The target is a Sel1 repeat family protein from Opitutae.

Target sequence: MFEEGKGVLQDYKQAAKWYTKAAEQEWDQDKIGDFYLEGKGVPQSYVKAHMWYNIRAANGWSDGESKRDNVAKKMTSDQIAEAQRMALEMVEANPKLMRD

Starting nanobody, numbered sequentially along the chain: QVQLQESGGGLVQAGGSLRLSCAASGGTGFSSSMGWFRQAPGKEREFVAASRRSGGTTYYADSVRGRFTISRDNAKNTVYLEMNSLKPEDTAVYYCAALLAIDSKNYPNPVPAFWGQGTQVTVSS

Modelled complex:
């Protein structure tokens, strides 16, 4: 039985998992950033949102640049540095995230 | 983990030139943008120059534009800063830095992921 609220939350969790796999192909990196920004299907995290937007920005997408900088306004310098380290580590561990 | 090693600092007379080098090593950061910051005594660390890994786009602080040239050798994971027409105001500790992306939205205030130890540049009058 599909319950109101539970079904919506489950749909977001499935979408987040699906977009995480798709983000490894670069196409939906901003979408998974949005899920972390809003806490949809994943625990809310500005650090992880910034990381995914930054990966998209590094692939040359101006919407990734804008979203990265907007979320950075809500973060401390230490949080931004952490997000930058996570982005570099993520790209090293999965080169498919990068167009080049 | 990424390690950044600067070299090439030293003492030079005003109007002179120096070339700084920064070699990156370790398990991450080699496909990153790399650049240079500097910190003069009693002042905050400030952006100097950076080079994107892809596309070759470069960025410069207004105070060094036309005098400094950044370049990189991706095969060696090394970035260079050619500093010409040096002024006493260029005296500072110069730090190599790495971050994933530098672009028009975060220039000139990017926040790096990794820093080198710094190399002293002293320009005497």
């Amino acid at each position: 039985m599909f319950e109101e609220g539970k079904g919506v939350l489950q749909d977001y969790k499935q979408a987040a998992k699906w977009y995480t796999k798709a983000a490894e192909q670069e196409w939906d990196q901003d979408k998974i950033g949005d899920f972390y920004l809003e806490g949809k299907g994943v625990p809310q995290s500005y650090v992880k949102a910034h990381m995914w937007y930054n990966i998209r920005a590094a692939n040359g997408w101006s919407d990734g640049e804008s979203k990265r900088d907007n979320v950075a306004k809500k973060m401390t310098s230490d949080q931004i540095a952490e997000a930058q380290r996570m982005a570099l580590e993520m790209v090293e561990a999965n080169p498919k995230l990068m167009r080049d | 983990q990424v390690q950044l090693q600067e070299s090439g600092g030293g003492l030079v007379q005003a109007g002179g030139s120096l070339r700084l080098s920064c070699a990156a090593s370790g398990g991450t950061g080699f496909s990153s943008s790399m650049g240079w910051f500097r910190q003069a005594p009693g002042k905050e660390r400030e952006f100097v120059a950076a080079s994107r890994r892809s596309g070759g786009t470069t960025y410069y602080a207004d105070s060094v534009r036309g005098r400094f040239t950044i370049s990189r050798d991706n095969a060696k994971n090394t970035v260079y800063l050619e500093m010409n027409s040096l002024k006493p105001e260029d005296t500072a500790v110069y730090y190599c830095a790495a971050l994933l992306a530098i672009d028009s939205k975060n220039y000139p205030n990017p926040v790096p992921a990794f820093w080198g130890q710094g190399t002293q540049v002293t320009v005497s009058s």

All structures and binding outcomes described here were computed, and none was measured.

## Variant 1: position 101

The first replacement was Ala101 to Tyr, in the binder's CDR3, where the alanine had rested against target Ala58. Predicted affinity was lower, and the starting design remained the incumbent. Tyrosine reached target Ala57 and Glu65 as well as Ala58, and binder Leu99 gained contact with target Gln84, so the contacts do not explain the decline.

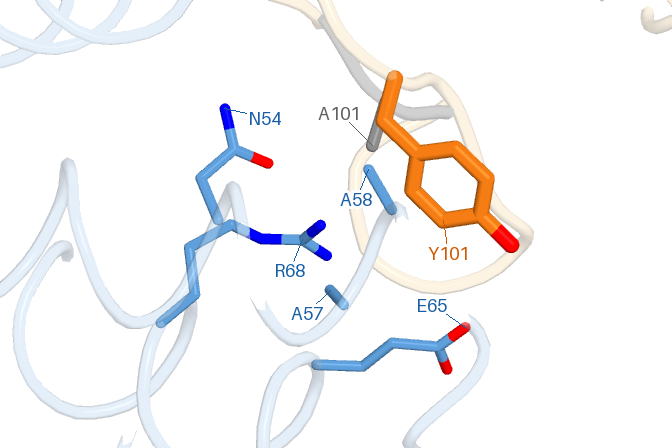
Ala101 to Tyr near target Ala57, Ala58 and Glu65, with the old side chain gray, the new one orange and target residues blue. Dashes in these pictures mark polar contacts in a single prediction; the description keeps to bonds found in a majority of the models.

## Variant 2: position 28

In CDR1, Thr28 to Arg replaced a residue that lay against target Glu92 and made a backbone hydrogen bond to it. Predicted affinity fell sharply, and the incumbent stayed. The variant could not be placed reliably on the target. Arginine might seem a natural partner for glutamate, but this position may need a compact side chain.

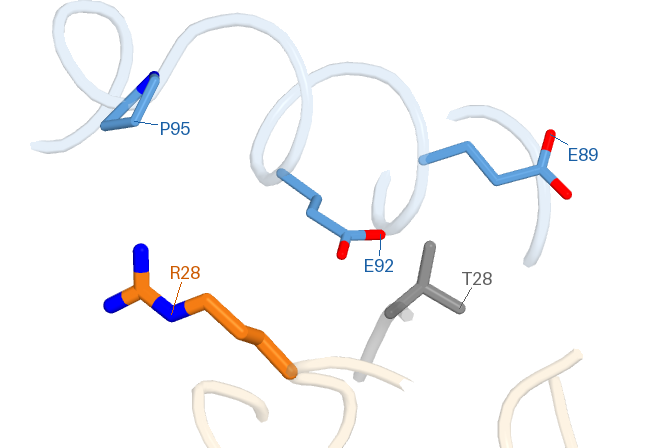
Thr28 to Arg, laid onto the earlier pose, near target Glu89, Glu92 and Pro95.

## Variant 3: positions 101, 103 and 105

This variant combined Ala101 to Trp, Asp103 to Asn and Lys105 to Arg. The alanine had touched target Ala58, the aspartate and lysine both met target Glu65, and the aspartate formed a salt bridge with target Arg68. It was a much poorer predicted binder and was dropped. With no dependable model of the complex, the loss could not be assigned to any one replacement.

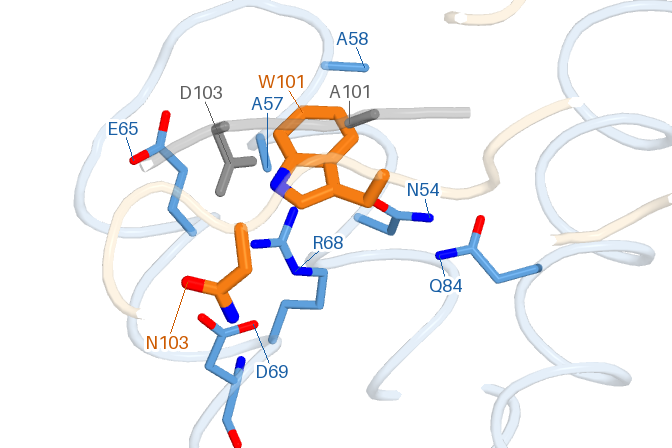
Ala101 to Trp and Asp103 to Asn, laid onto the earlier pose, near target Ala58, Glu65 and Arg68.

## Variant 4: positions 99, 101 and 114

Leu99 to Phe, Ala101 to Lys and Phe114 to Gln came together. Leu99 had grazed target Gln84 and Leu88, Ala101 touched target Ala58, and Phe114 lay against target Arg85 and Leu88. The modelled interface deteriorated badly, leaving the incumbent in place. No convincing binding mode emerged. Losing the aromatic ring beside target Leu88 is one plausible cause among several.

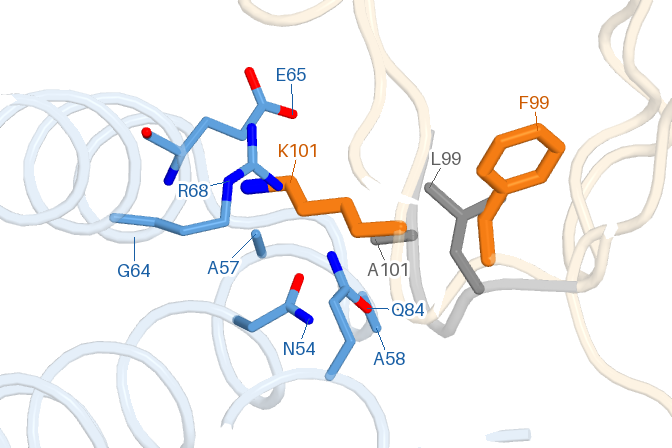
Leu99 to Phe and Ala101 to Lys, laid onto the earlier pose, near target Ala58, Glu65 and Gln84.

## Variant 5: positions 101, 103 and 113

Ala101 to Trp and Asp103 to Asn were now joined by Ala113 to Gly. Ala101 had touched target Ala58, Asp103 sat between the target's Glu65 and Arg68, and Ala113 leaned on its Gln84 and Arg85. Predicted affinity rose greatly, and this became the incumbent.

Trp101 covered target Ala57, Ala58 and Glu65, with a hydrogen bond to Glu65 and a backbone hydrogen bond to Arg68. Asn103 gave up the salt bridge but hydrogen-bonded to target Asp69, and binder Arg52 paired with target Glu65. Gly113 made only light contact. Filling space and removing a negative charge beside Glu65 probably helped, although the same pair had fared badly in variant 3, so the credit belongs to the combination.

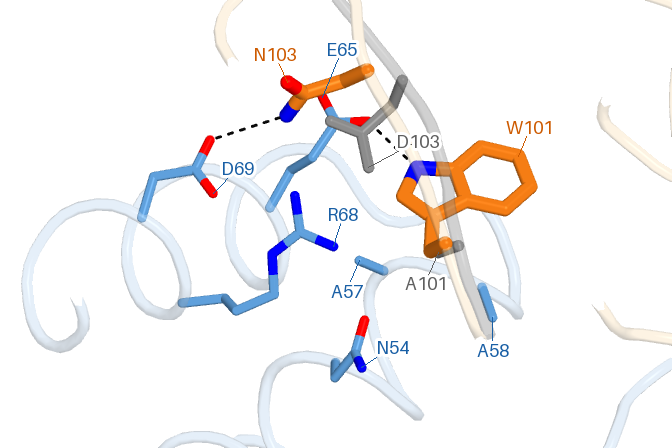
Ala101 to Trp and Asp103 to Asn among target Ala57, Ala58, Glu65, Arg68 and Asp69.

## Variant 6: position 31

Ser31 to His changed a CDR1 residue that had no consistent contact with the target. The result was a better predicted binder, which took over as incumbent. Histidine settled against target Val91 and Met98, its ring apparently covering nonpolar surface that serine was too short to reach.

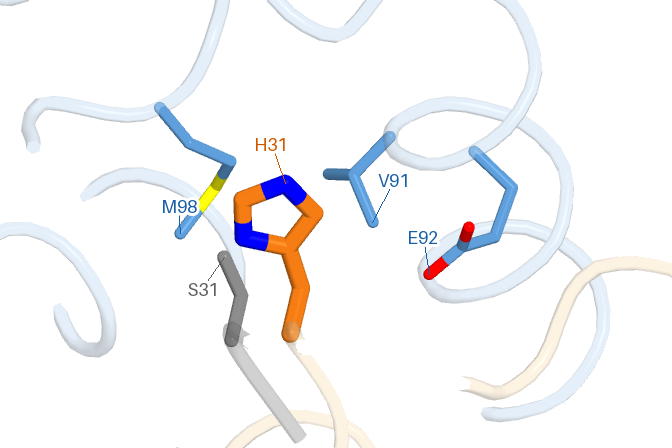
Ser31 to His beside target Val91, Glu92 and Met98.

## Variant 7: positions 53, 101 and 113

The replacements were Arg53 to Tyr in CDR2, Trp101 to Pro and Gly113 to Ser. Arg53 had brushed target Asp100, Trp101 occupied the target's Ala57, Ala58 and Glu65 patch, and Gly113 skimmed its Ala81, Gln84 and Arg85. Predicted affinity was far lower, and the incumbent held. The complex was too uncertain to interpret, though proline lacks both the indole's surface and a backbone NH, making it a reasonable suspect.

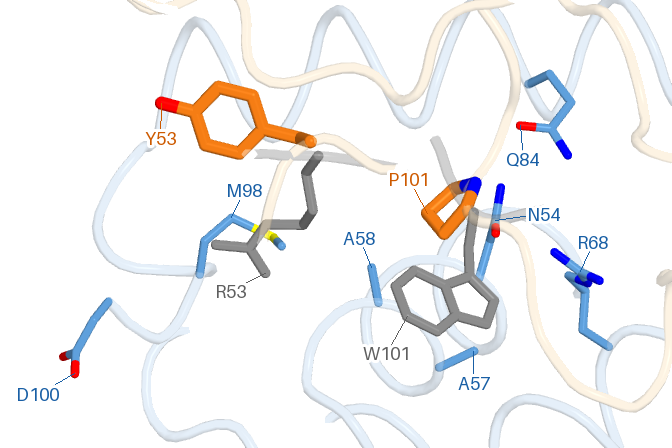
Arg53 to Tyr and Trp101 to Pro, laid onto the earlier pose, near target Ala58, Arg68 and Asp100.

## Variant 8: position 105

Lys105 to Arg was tested alone, the lysine having no steady target partner in the incumbent. Predicted affinity was essentially unchanged, and the replacement was not kept. Arginine formed a salt bridge with target Asp69, but exposed ion pairs often gain little over contact with water. Its neutrality here suggests that variant 3 suffered from its particular combination of residues.

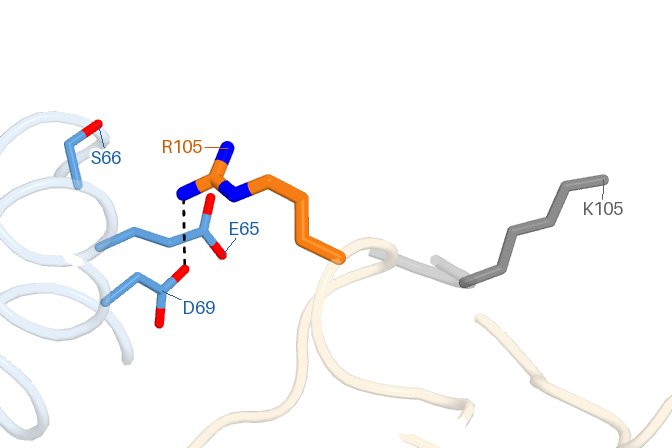
Lys105 to Arg near target Glu65, Ser66 and Asp69, with the old binder laid onto the new pose.

## Variant 9: position 27

Gly27 to Arg added a side chain where CDR1 had only skirted target Leu88 and Glu92. The modelled interface improved, giving a new incumbent. Binder Arg27 and Thr28 both made backbone hydrogen bonds to target Glu92, while binder Val2 met target Leu88 and binder Arg53 met target Met98. No salt bridge appeared at Arg27, so the gain may reflect better seating of the loop.

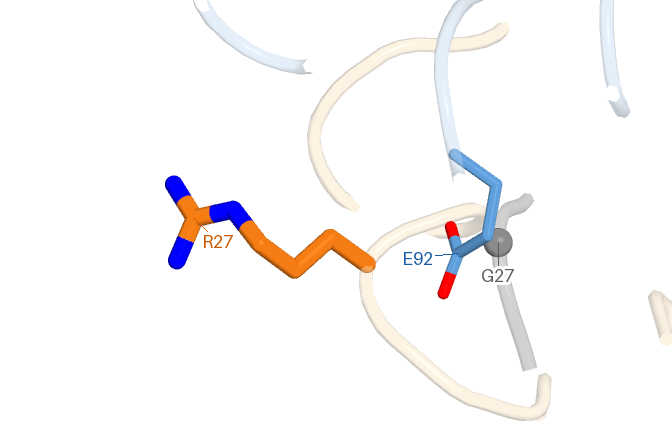
Gly27 to Arg beside target Glu92, with the old binder laid onto the new pose.

## Variant 10: positions 99, 101 and 113

Next came Leu99 to Ser, Trp101 to Gln and Gly113 to Lys. Leu99 had contacted target Gln84, Trp101 spanned target Ala57, Ala58 and Glu65, and Gly113 lay lightly by target Arg85. Predicted affinity dropped steeply, and the variant was set aside. Its placement was unreliable. Lost nonpolar surface or a lysine crowded near the target's arginine could each have contributed.

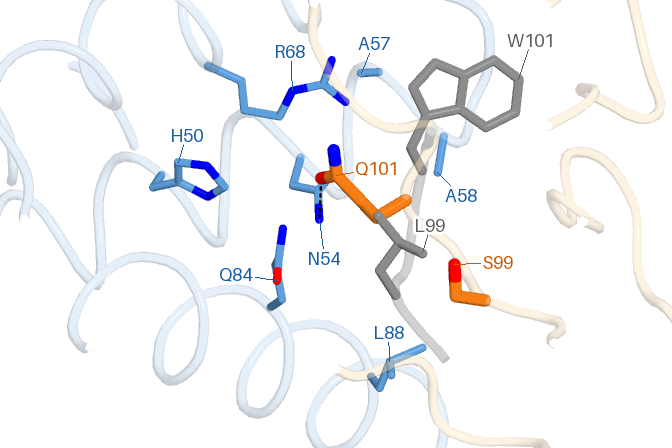
Leu99 to Ser and Trp101 to Gln near target Ala57, Ala58, Gln84 and Leu88.

## Variant 11: positions 26, 100 and 114

This variant carried Gly26 to Asn, Leu100 to Ile and Phe114 to Leu. Gly26 had grazed target Glu92, and Phe114 lay on target Arg85, Leu88 and Glu89. Leu100 nestled among the target's Asn54, Ile55, Ala58, Ala87, Leu88 and Val91. A far poorer predicted binder resulted, so the incumbent stood. No trustworthy complex was found. Isoleucine branches closer to the backbone and may fit that pocket badly, but it was not tested alone.

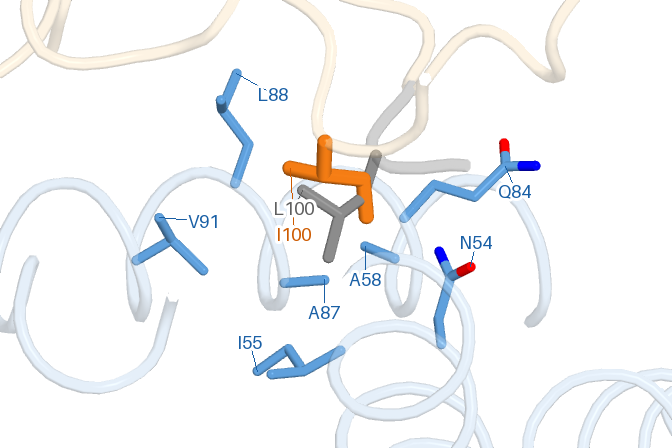
Leu100 to Ile among target Asn54, Ile55, Ala58, Ala87, Leu88 and Val91.

## Variant 12: positions 100, 113 and 114

Leu100 to Asn, Gly113 to Ser and Phe114 to Asp altered the pocket-filling leucine, the glycine near target Gln84 and the ring against target Leu88 and Glu89. The modelled interface deteriorated severely, and nothing was carried forward. The binding mode was unresolved. Burying an amide in a largely nonpolar pocket and putting an acid beside Glu89 would both be expected to cost affinity.

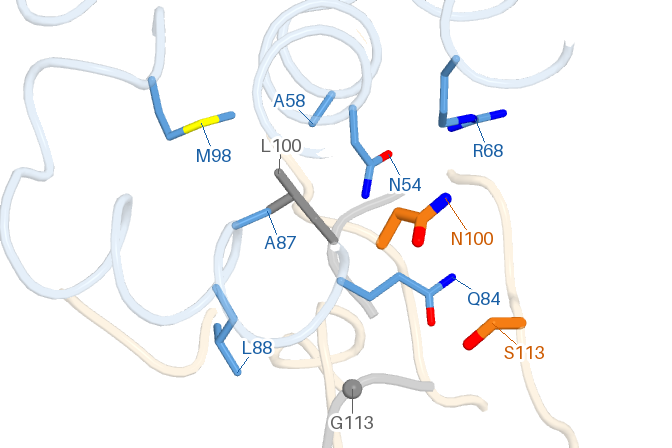
Leu100 to Asn and Gly113 to Ser near target Ala58, Gln84, Ala87 and Leu88.

## Variant 13: position 112

Pro112 to Tyr changed a CDR3 residue in only glancing contact with target Ala81 and Gln84. Predicted affinity was much lower, and the proline stayed. The variant found no well-defined position on the target. Perhaps proline holds the loop in shape, or tyrosine is simply too large here.

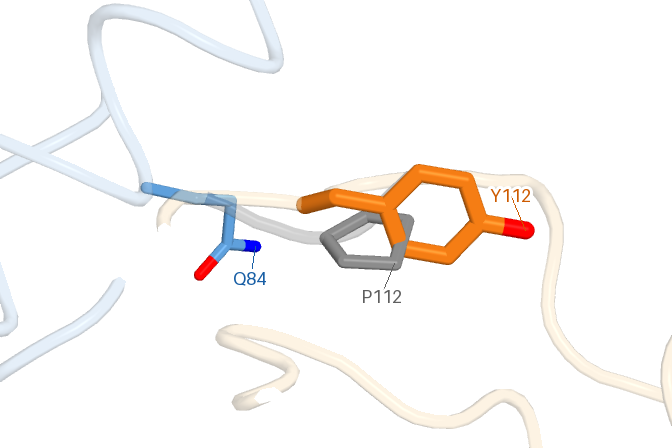
Pro112 to Tyr, laid onto the earlier pose, beside target Gln84.

## Variant 14: positions 101, 103 and 113

Trp101 to Ala, Asn103 to Asp and Gly113 to Ala restored the starting residues. Trp101 had covered target Ala57, Ala58 and Glu65, Asn103 hydrogen-bonded to target Glu65 and Asp69, and Gly113 skimmed target Gln84 and Arg85. Predicted affinity fell a long way, and the incumbent was retained. Ala101 reached only target Ala58, while Asp103 regained its salt bridge to target Arg68 but again faced Glu65's like charge. Binder Val2 and Thr28 also lost contacts, suggesting that the three positions jointly influence how the whole nanobody sits.

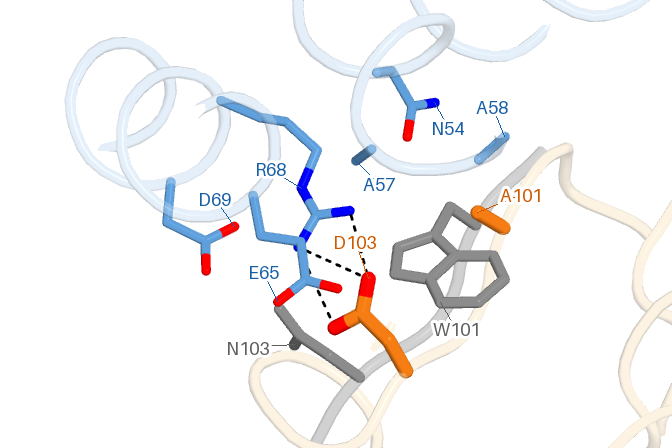
Trp101 to Ala and Asn103 to Asp near target Ala58, Glu65, Arg68 and Asp69.

## Variant 15: position 111

Val111 to Trp enlarged a residue resting on target Ile80 and Ala81. This was a much poorer predicted binder and was discarded. Tryptophan touched target Ser77 and Ile80 instead, binder Val2 left target Leu88, and binder Arg53 lost its hold on target Met98 and Arg99. The bulky ring may have levered the binder away from those contacts.

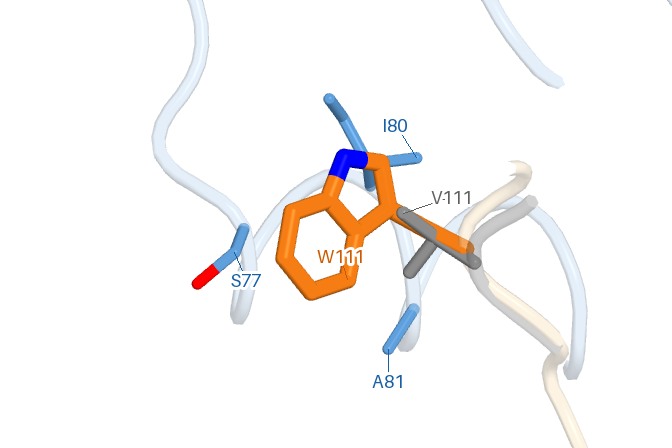
Val111 to Trp beside target Ser77, Ile80 and Ala81.

## Variant 16: positions 27, 105 and 113

Arg27 to Lys, Lys105 to Ser and Gly113 to Tyr were made together. Arg27 had a backbone hydrogen bond to target Glu92, Lys105 brushed target Asp69, and Gly113 lay near target Ala81, Gln84 and Arg85. The modelled interface deteriorated markedly, and the incumbent remained. No credible complex was obtained. Tyrosine may have lacked room against the target helix, although its effect was not isolated.

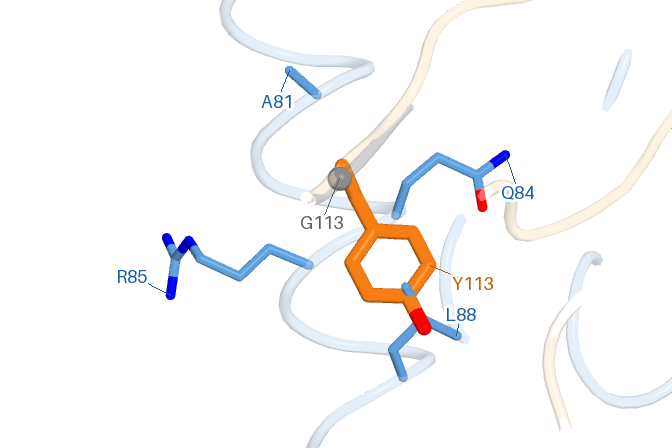
Gly113 to Tyr, laid onto the earlier pose, near target Ala81, Gln84, Arg85 and Leu88.

## Variant 17: positions 31, 111 and 113

Here the replacements were His31 to Ser, Val111 to Pro and Gly113 to Ala. His31 had contacted target Val91 and Met98, Val111 target Ile80 and Ala81, and Gly113 had skirted target Gln84. Predicted affinity was far lower, so the incumbent was kept. The nanobody adopted a different pose, with Pro111 against target Ala57 and Ala58, and Ser31 and Ala113 just reaching target Leu88. Removing contacts from two loops at once may have destabilized the earlier arrangement.

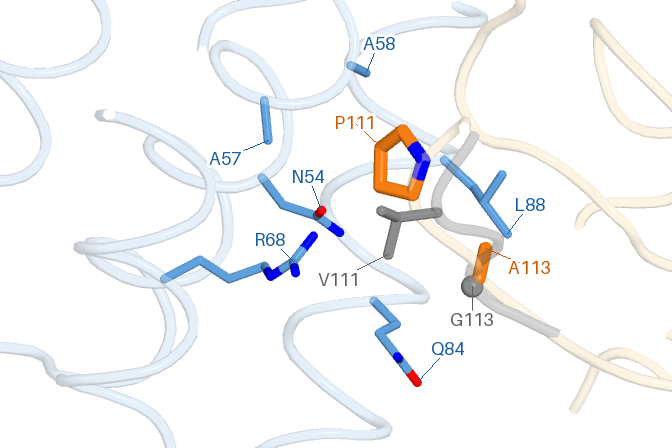
Val111 to Pro and Gly113 to Ala near target Ala57, Ala58 and Leu88, with the old binder laid onto the new pose.

## What the target wants

The best design was variant 9, a far better predicted binder than the start, with a confidently modelled interface. It carried Gly27 to Arg, Ser31 to His, Ala101 to Trp, Asp103 to Asn and Ala113 to Gly.

Final sequence: QVQLQESGGGLVQAGGSLRLSCAASGRTGFHSSMGWFRQAPGKEREFVAASRRSGGTTYYADSVRGRFTISRDNAKNTVYLEMNSLKPEDTAVYYCAALLWINSKNYPNPVPGFWGQGTQVTVSS

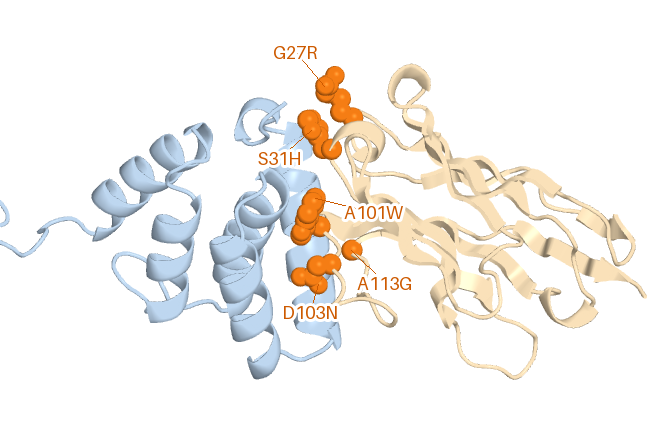
The final complex, with the target pale blue, the binder pale orange and side chains that differ from the start as orange spheres.

The predictions favored a CDR3 anchored by nonpolar side chains: Leu100 in the pocket lined by target Ile55, Ala58, Ala87, Leu88 and Val91, Phe114 against target Arg85 and Leu88, and a compact Val111 on target Ile80 and Ala81. They also favored, as a set, a large hydrogen-bonding Trp101 over target Ala57, Ala58 and Glu65, a neutral Asn103 beside target Glu65 and Asp69, and a minimal Gly113. In CDR1, they preferred a histidine ring at 31 against target Val91 and Met98, and Arg27 with Thr28 making backbone hydrogen bonds to target Glu92.

They disfavored arginine at binder position 28, tyrosine alone at 101, and large aromatics at 111 or 112. Every variant that altered binder Leu100 or Phe114 also fared badly, though always alongside other changes. Extra contacts or a new salt bridge did not by themselves ensure higher predicted affinity.